The target is the protein component of ribonuclease P from Chitinophagaceae, part of the enzyme that trims precursor tRNAs.

Target sequence: MAKPFGLGKKEKLKSRKQIDTLFASGKSFTVFPIRVTYRFVSSADEHHAQIGVTVSKRYFKKAVDRNKVKRLLREAYRLQKAELAGQLQQSKLKAYLFFIYTDKTIASFDVFKTAMSACLRKLQNKLATVHEDTV

The site spans a helix, the neighboring strands and nearby loops, mixing hydrophobic side chains with many lysines and arginines. The binder is a 63-residue minibinder that meets it with its first and third helices.

Starting binder: MSYDELFNEGKKVALKVLEEPEKEDEHFDEFKEEFKDQASKKDIQEVKEIIKDIIEELMEILQ

Folding the sequences together gives this model.
Amino acid sequence: MAKPFGLGKKEKLKSRKQIDTLFASGKSFTVFPIRVTYRFVSSADEHHAQIGVTVSKRYFKKAVDRNKVKRLLREAYRLQKAELAGQLQQSKLKAYLFFIYTDKTIASFDVFKTAMSACLRKLQNKLATVHEDTV
Amino acid sequence: MSYDELFNEGKKVALKVLEEPEKEDEHFDEFKEEFKDQASKKDIQEVKEIIKDIIEELMEILQ
Repeated sequence: MAKPFGLGKKEKLKSRKQIDTLFASGKSFTVFPIRVTYRFVSSADEHHAQIGVTVSKRYFKKAVDRNKVKRLLREAYRLQKAELAGQLQQSKLKAYLFFIYTDKTIASFDVFKTAMSACLRKLQNKLATVHEDTV
Repeated sequence: MSYDELFNEGKKVALKVLEEPEKEDEHFDEFKEEFKDQASKKDIQEVKEIIKDIIEELMEILQ
């Protein structure tokens, strides 16, 4: 069967142009312990989100811990992205998203899921007002 | 100046560093000097550290 919660290559930030667009004009908010930077853009042919994740090297000295946090962020996103993805398709928009973990310790996955759920709901609300964000 | 406003200015530093990685320290020193009277030393240092983490991830993505 197809993997409905996969995170494919097209769903990851890849290019300098995408990064420039996101960071030059993107907006940010926090739902602790996740900070989000986001930008919605009109697209002729691709209507999906592209994401990046990071975590503080100051708080997580071991690469294994940093990689675990990144996996938890991606997993929490992957499991809950479907509604936002559908909304992007309907609105004919592409999204660039960057998720940053801001806590000193690795929370339980339930914390990641709950915070990510709130992040995605905020993004959906902001998507409904995208004309104001892109003008 | 709010923390979110300072963070938004820090994101601009990330783009400068991506363009001129050899000048990373200069870009952060310039950022610190520009905002030293508008934001706390603690907030400036915290934003700097987060932006450095972001730069490192962005460089990995672009390689």

Every structure and binding effect here is computed, not measured. Each variant is built on the best design so far, called the baseline, and compared with it. Target residues are labelled as such, and all others belong to the binder.

Q: Is the variant with Asp53 to Pro and Ile54 to Glu worse at binding than the starting baseline?

A: Yes, it is predicted to be far worse, with no reliable bound structure. Asp53 normally hydrogen-bonds to target Ser56 and Lys57, while Ile54 rests on target Phe23, Phe98 and Ile100. Proline probably disrupts the third helix, and glutamate would bury a charge in a greasy patch.

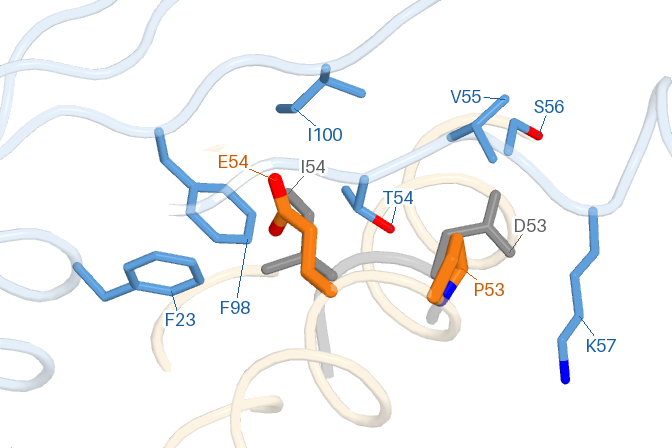
Asp53 to Pro and Ile54 to Glu, with old side chains gray, new ones orange, and target residues including Phe23, Ser56 and Phe98 blue. The close-ups each come from a single predicted structure, whose polar contacts are dashed; the text counts only contacts that most of the models share.

Q: Do Tyr3 to Phe and Glu19 to Asp make a weaker or stronger partner?

A: Stronger, the predictions suggest, and both mutations join the baseline. In the first helix, Phe3 lies against target Arg35, which tyrosine only grazes. Asp19 keeps the salt bridge to target Arg16, and the Leu15 backbone gains a hydrogen bond to that arginine. Either end of the helix could supply the benefit.

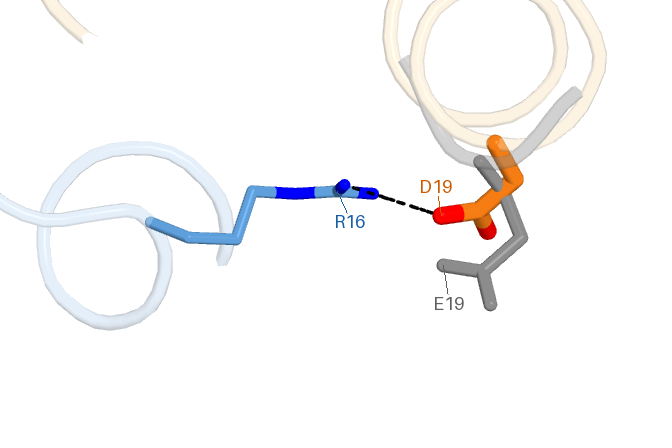
Glu19 to Asp beside target Arg16.

Q: Would the variant with Leu15 to Glu and Glu46 to Phe outcompete the baseline?

A: No, it is expected to lose badly, and no convincing complex emerges. Leu15 covers target Ile19, Asp20, Phe23 and Ala24, whereas Glu46 only brushes target Tyr59. The likelier problem is Glu15, an acid facing hydrophobic residues and another acid.

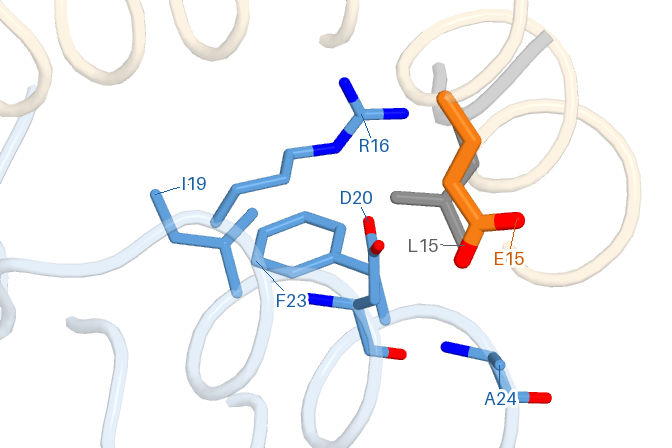
Leu15 to Glu near target Ile19, Asp20 and Phe23.

Q: Is binding worse with Glu49 to Phe and Ile50 to Glu?

A: No, predicted binding is comparable, so the baseline stays. Phe49 still touches target Arg58 but loses the salt bridge, while Glu50 trades contact with target Ile100 for a salt bridge to target Arg35. First-helix contacts also shift, and the gains and losses may cancel.

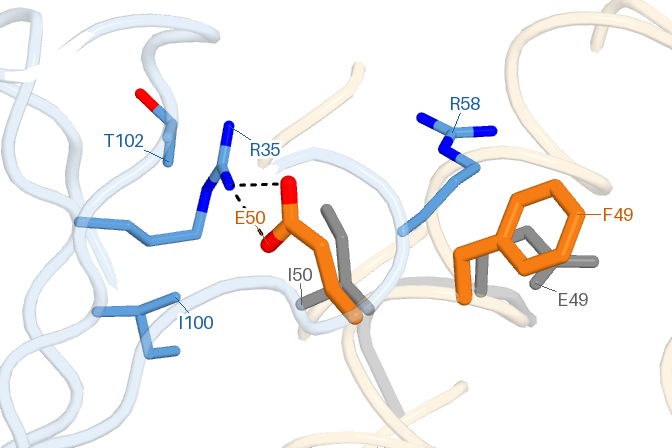
Glu49 to Phe and Ile50 to Glu with target Arg35, Arg58 and Ile100.

Q: Is the variant with Lys12 to Met and Ile61 to Asp a weaker or stronger partner?

A: Much weaker in the model, which cannot place it reliably. Lys12 hardly reaches the target, but Ile61, near the end of the third helix, leans on target Lys14. Losing that nonpolar contact may be the larger cost.

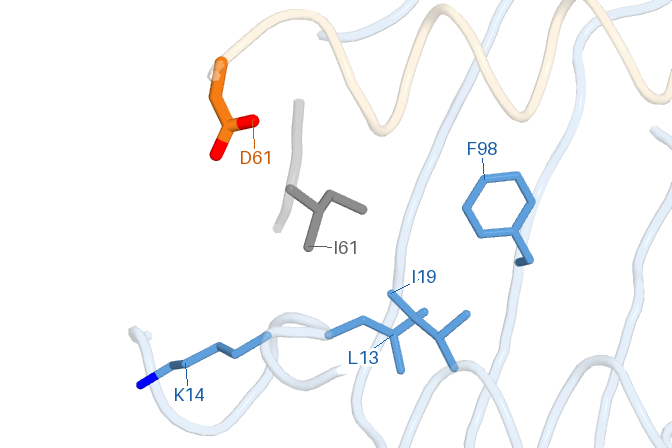
Ile61 to Asp near target Leu13 and Lys14.

Q: Would Glu49 to Asp and Glu57 to Asn let a variant outcompete the baseline?

A: No, it is predicted to lose by a wide margin. Asp49 preserves the salt bridge to target Arg58. Asn57 gains a hydrogen bond to the backbone of target Val53, but gives up the salt bridge to target Lys70 and contact with target Phe98. This suggests that Glu57's length and charge matter.

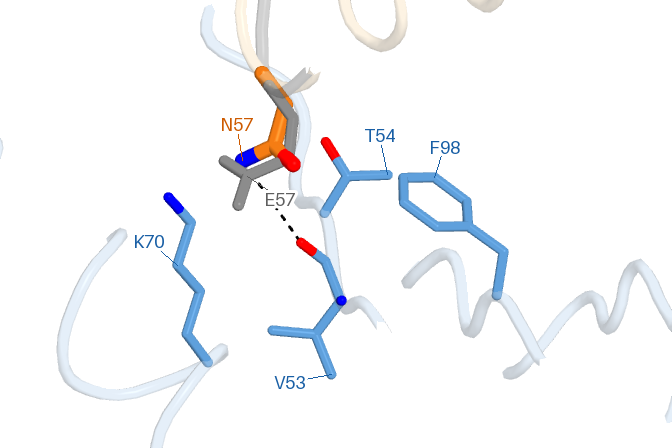
Glu57 to Asn among target Val53, Thr54, Lys70 and Phe98.

Q: Is the variant with Asp4 to Asn and Lys11 to Met worse at binding?

A: No, it is computed to be better and becomes the baseline. Asn4 replaces a salt bridge to target Arg35 with a hydrogen bond. Met11 drops lysine's hydrogen bonds to target Gly26 and Ser28 but stays against target Phe23 and Thr37. Removing a positive charge near this basic surface may help, though neither mutation is tested alone.

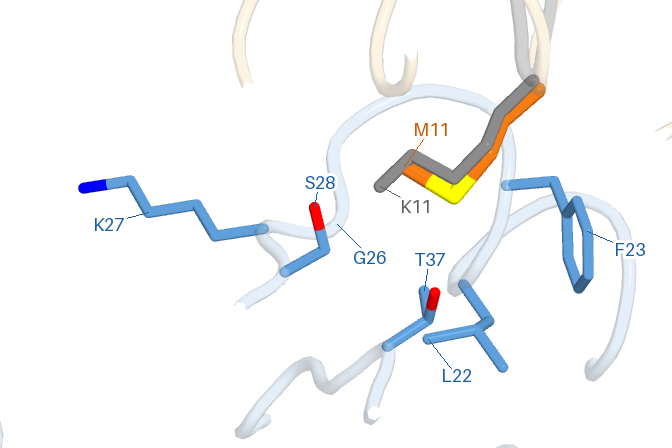
Lys11 to Met near target Phe23, Gly26, Ser28 and Thr37.

Q: Do Glu46 to Phe and Ile54 to Gln give a weaker or stronger partner?

A: Far weaker, by prediction, with no dependable binding geometry. Phe46 cannot keep the salt bridge that Glu46 now makes with target Arg58, and Gln54 brings a polar amide to the hydrophobic patch around target Phe98. Both could hurt.

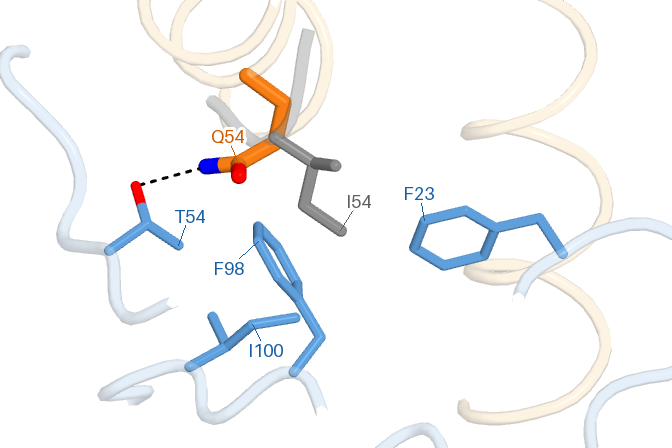
Ile54 to Gln facing target Phe23, Phe98 and Ile100.

Q: Would the variant with Ile54 to Phe and Leu62 to Gly beat the baseline to the target?

A: No, it is expected to fall far behind, and its placement is uncertain. Phenylalanine may be too bulky for the space Ile54 fills. Glycine removes Leu62's contacts with target Ser15, Arg16 and Ile19, and may fray the helix end.

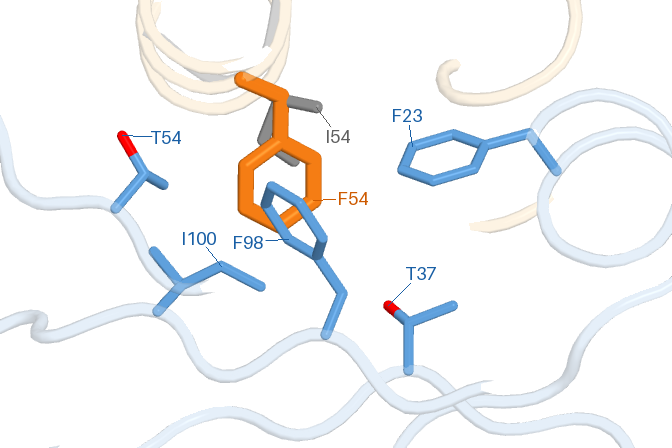
Ile54 to Phe beside target Phe23, Phe98 and Ile100.

Q: Does binding get worse with Met11 to Asn and Ile54 to Val?

A: No, modelled binding improves, and both are carried forward. Asn11 still touches target Phe23 and adds a hydrogen bond to target Thr37. Val54 keeps isoleucine's hydrophobic partners, while Phe7 and Ile50 now reach target Ile100. The smaller valine may let its neighbors settle closer, but the new hydrogen bond could matter as much.

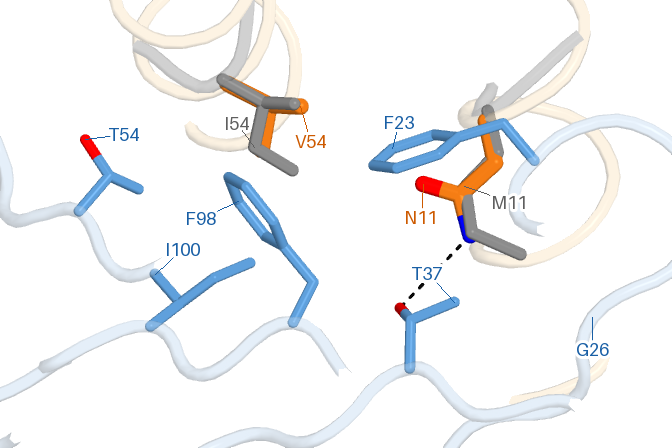
Met11 to Asn and Ile54 to Val with target Phe23, Thr37, Phe98 and Ile100.

Q: Is the variant with Leu18 to Tyr and Ile61 to Gln a weaker or stronger partner?

A: Much weaker, it appears from the prediction. Tyr18 still lies against target Arg16, but Gln61 loses its hold on target Lys14. Val54 also parts from target Ile100, Leu58 parts from target Phe98, and Leu15 loses its backbone hydrogen bond, suggesting a broad loosening.

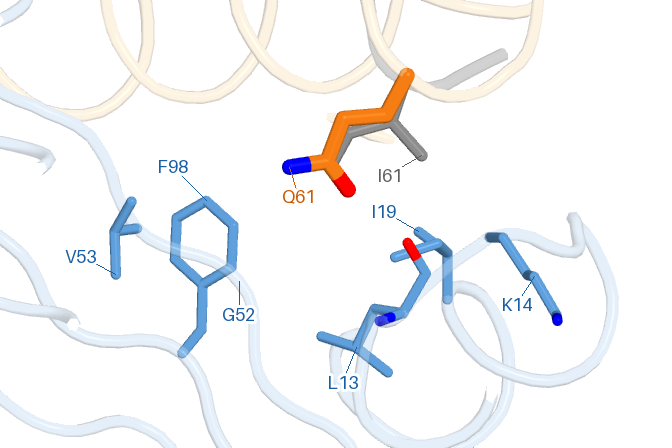
Ile61 to Gln near target Leu13, Lys14 and Phe98.

Q: Would the variant with Asn4 to Lys and Asn11 to Asp outcompete the baseline?

A: No, a heavy loss is predicted, without a credible complex. Lys4 would replace a hydrogen bond to target Arg35 with a like charge, and Asp11 would put an acid against target Phe23. Either could plausibly be costly.

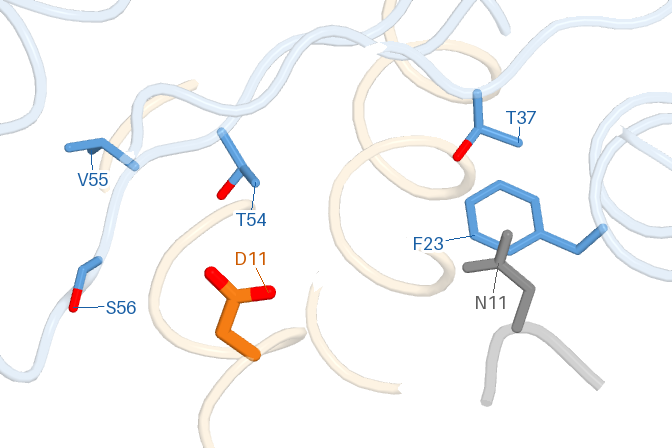
Asn11 to Asp beside target Phe23 and Thr37.

Q: Is the variant with Leu15 to Val and Leu58 to Met worse at binding?

A: Yes, far worse in the model, with no settled position on the target. Both leucines press on target Ile19 and Phe23, and Leu58 also meets target Phe98. The replacements remain hydrophobic, so shape probably matters, as may valine's lower preference for helices.

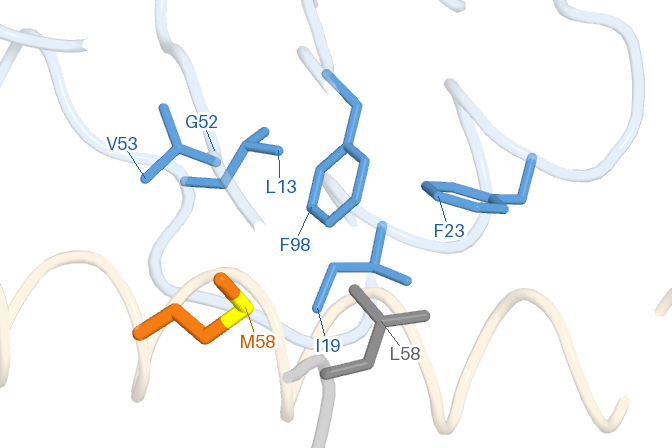
Leu58 to Met among target Ile19, Phe23 and Phe98.

Q: Do Lys12 to Glu and Asp53 to Glu weaken or strengthen the partnership?

A: They are predicted to weaken it greatly, leaving no trustworthy bound structure. Lys12 now touches target Ala24, and Asp53 hydrogen-bonds to target Ser56 and the backbone of target Lys57. A longer acid may overshoot that loop, though the charge reversal at position 12 could contribute.

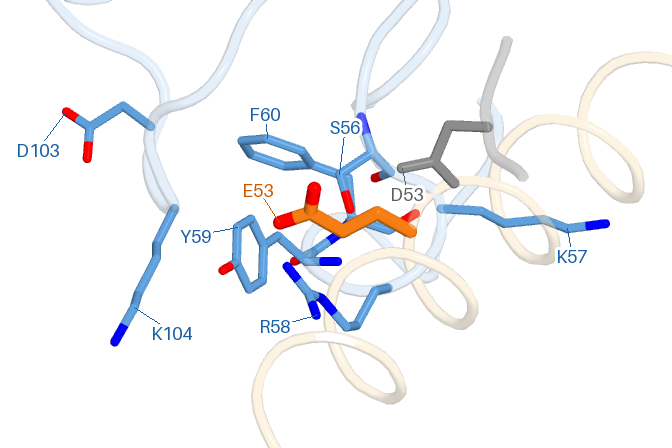
Asp53 to Glu alongside target Ser56, Lys57 and Arg58.

Q: Would the variant with Leu18 to Ser and Ile61 to Met win out over the baseline?

A: No, it is expected to lose by far, and it cannot be placed with confidence. Serine is probably too small to replace Leu18 against target Arg16, and flexible methionine may not reproduce Ile61's fit against target Lys14.

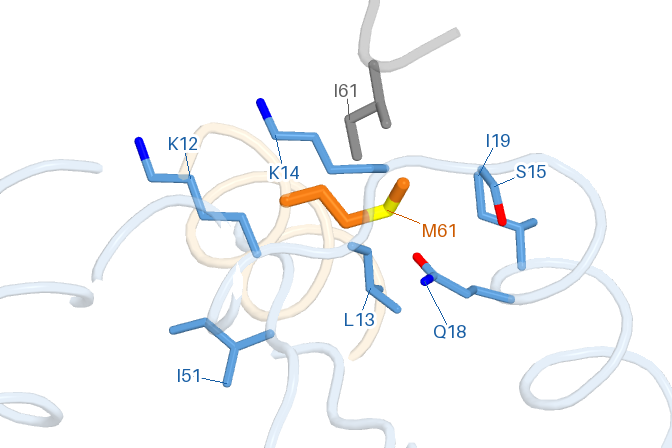
Ile61 to Met near target Leu13, Lys14 and Ile19.

Q: Is binding worse with Asn11 to Lys and Glu56 to Asp?

A: Yes, computed binding is worse. Asp56 retains the salt bridge to target Lys57. Lys11 regains hydrogen bonds to target Gly26 and Ser28 but loses the one to target Thr37. Asn8 also loses contact with target Lys27 and the backbone of target Ser28, so lysine may be displacing a useful neighbor.

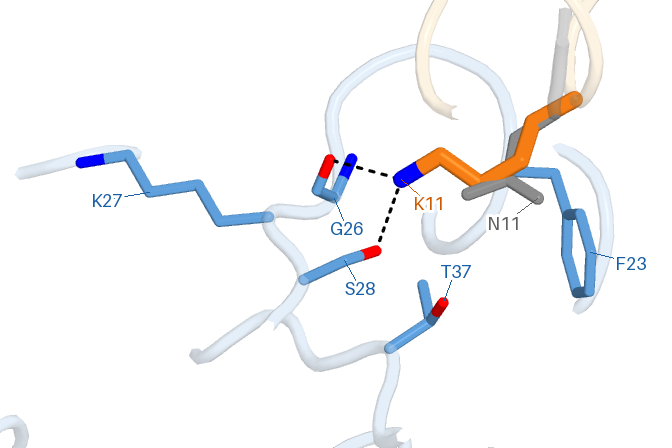
Asn11 to Lys with target Gly26, Ser28 and Thr37.

Q: Is the variant with Glu56 to Asp and Met59 to Gln a weaker or stronger partner?

A: Far weaker, the modelling suggests, with no clear binding mode. Contacts do not explain this: Asp56 can still pair with target Lys57 in the previous variant, and Met59 has no consistent target contact. Met59 might instead support the binder's own fold.

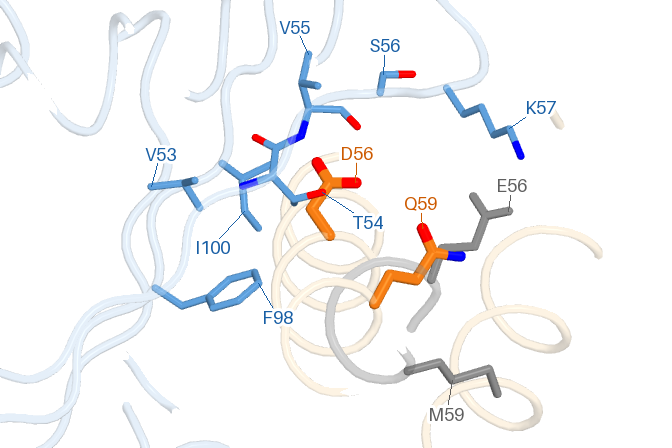
Glu56 to Asp and Met59 to Gln, shown with target Ser56 and Lys57.

Q: Would the variant with Asn4 to Asp and Asn11 to Met outcompete the baseline?

A: No, it is predicted to lose. Asp4 restores the salt bridge to target Arg35, while Met11 touches target Phe23, Gly26 and Thr37 without asparagine's hydrogen bond. Because Val54 stays, the two asparagines together appear to have value of their own.

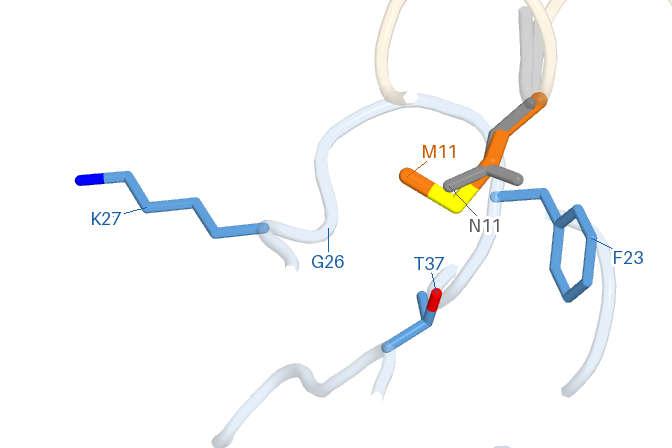
Asn11 to Met near target Phe23, Gly26 and Thr37.

Q: Is the variant with Asp19 to Tyr and Ile61 to Tyr worse at binding?

A: Yes, it is predicted to be worse. Tyr19 hydrogen-bonds to target Asp20 but forfeits the salt bridge to target Arg16. Tyr61 leaves target Lys14 for target Leu13, Gly52, Val53 and Phe98. Leu15, Leu18 and Leu62 all lose contacts, so the rings may disturb more than they add.

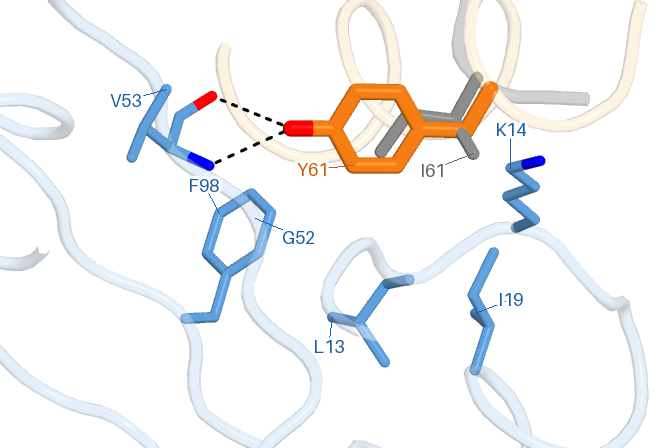
Ile61 to Tyr among target Leu13, Gly52, Val53 and Phe98.

The best design overall carries Tyr3 to Phe, Asp4 to Asn, Lys11 to Asn, Glu19 to Asp and Ile54 to Val. It is predicted to bind far better than the start, in a confidently modelled complex.

Final binder: MSFNELFNEGNKVALKVLDEPEKEDEHFDEFKEEFKDQASKKDIQEVKEIIKDVIEELMEILQ

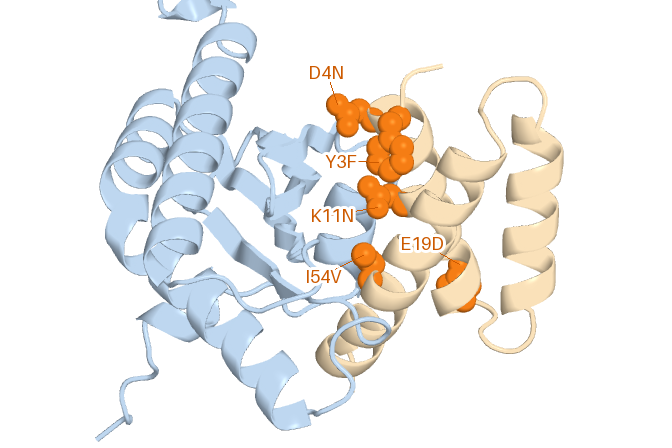
The final complex, with the target pale blue, the binder pale orange, and side chains that differ from the start as orange spheres.

Since the mutations come in pairs, preferences at single positions are inferences. At the center, the predictions favor modestly sized, branched hydrophobic side chains: Leu15, Val54 and Leu58 over target Ile19, Phe23, Phe98 and Ile100. Leu18, Ile61 and Leu62 extend this surface toward target Lys14 and Arg16. Along the target's strands, the favored set is uncharged, with Phe3 and Asn4 at target Arg35 and Asn11 hydrogen-bonding to target Thr37.

Around the rim, the predictions favor acids of suitable reach: Asp19 for target Arg16, Asp53 for target Ser56, Glu56 for target Lys57 and Glu57 for target Lys70. They argue against charged, polar or bulkier residues in the hydrophobic center, proline or glycine in the third helix, a charge at position 11, and replacing Ile61 or Met59.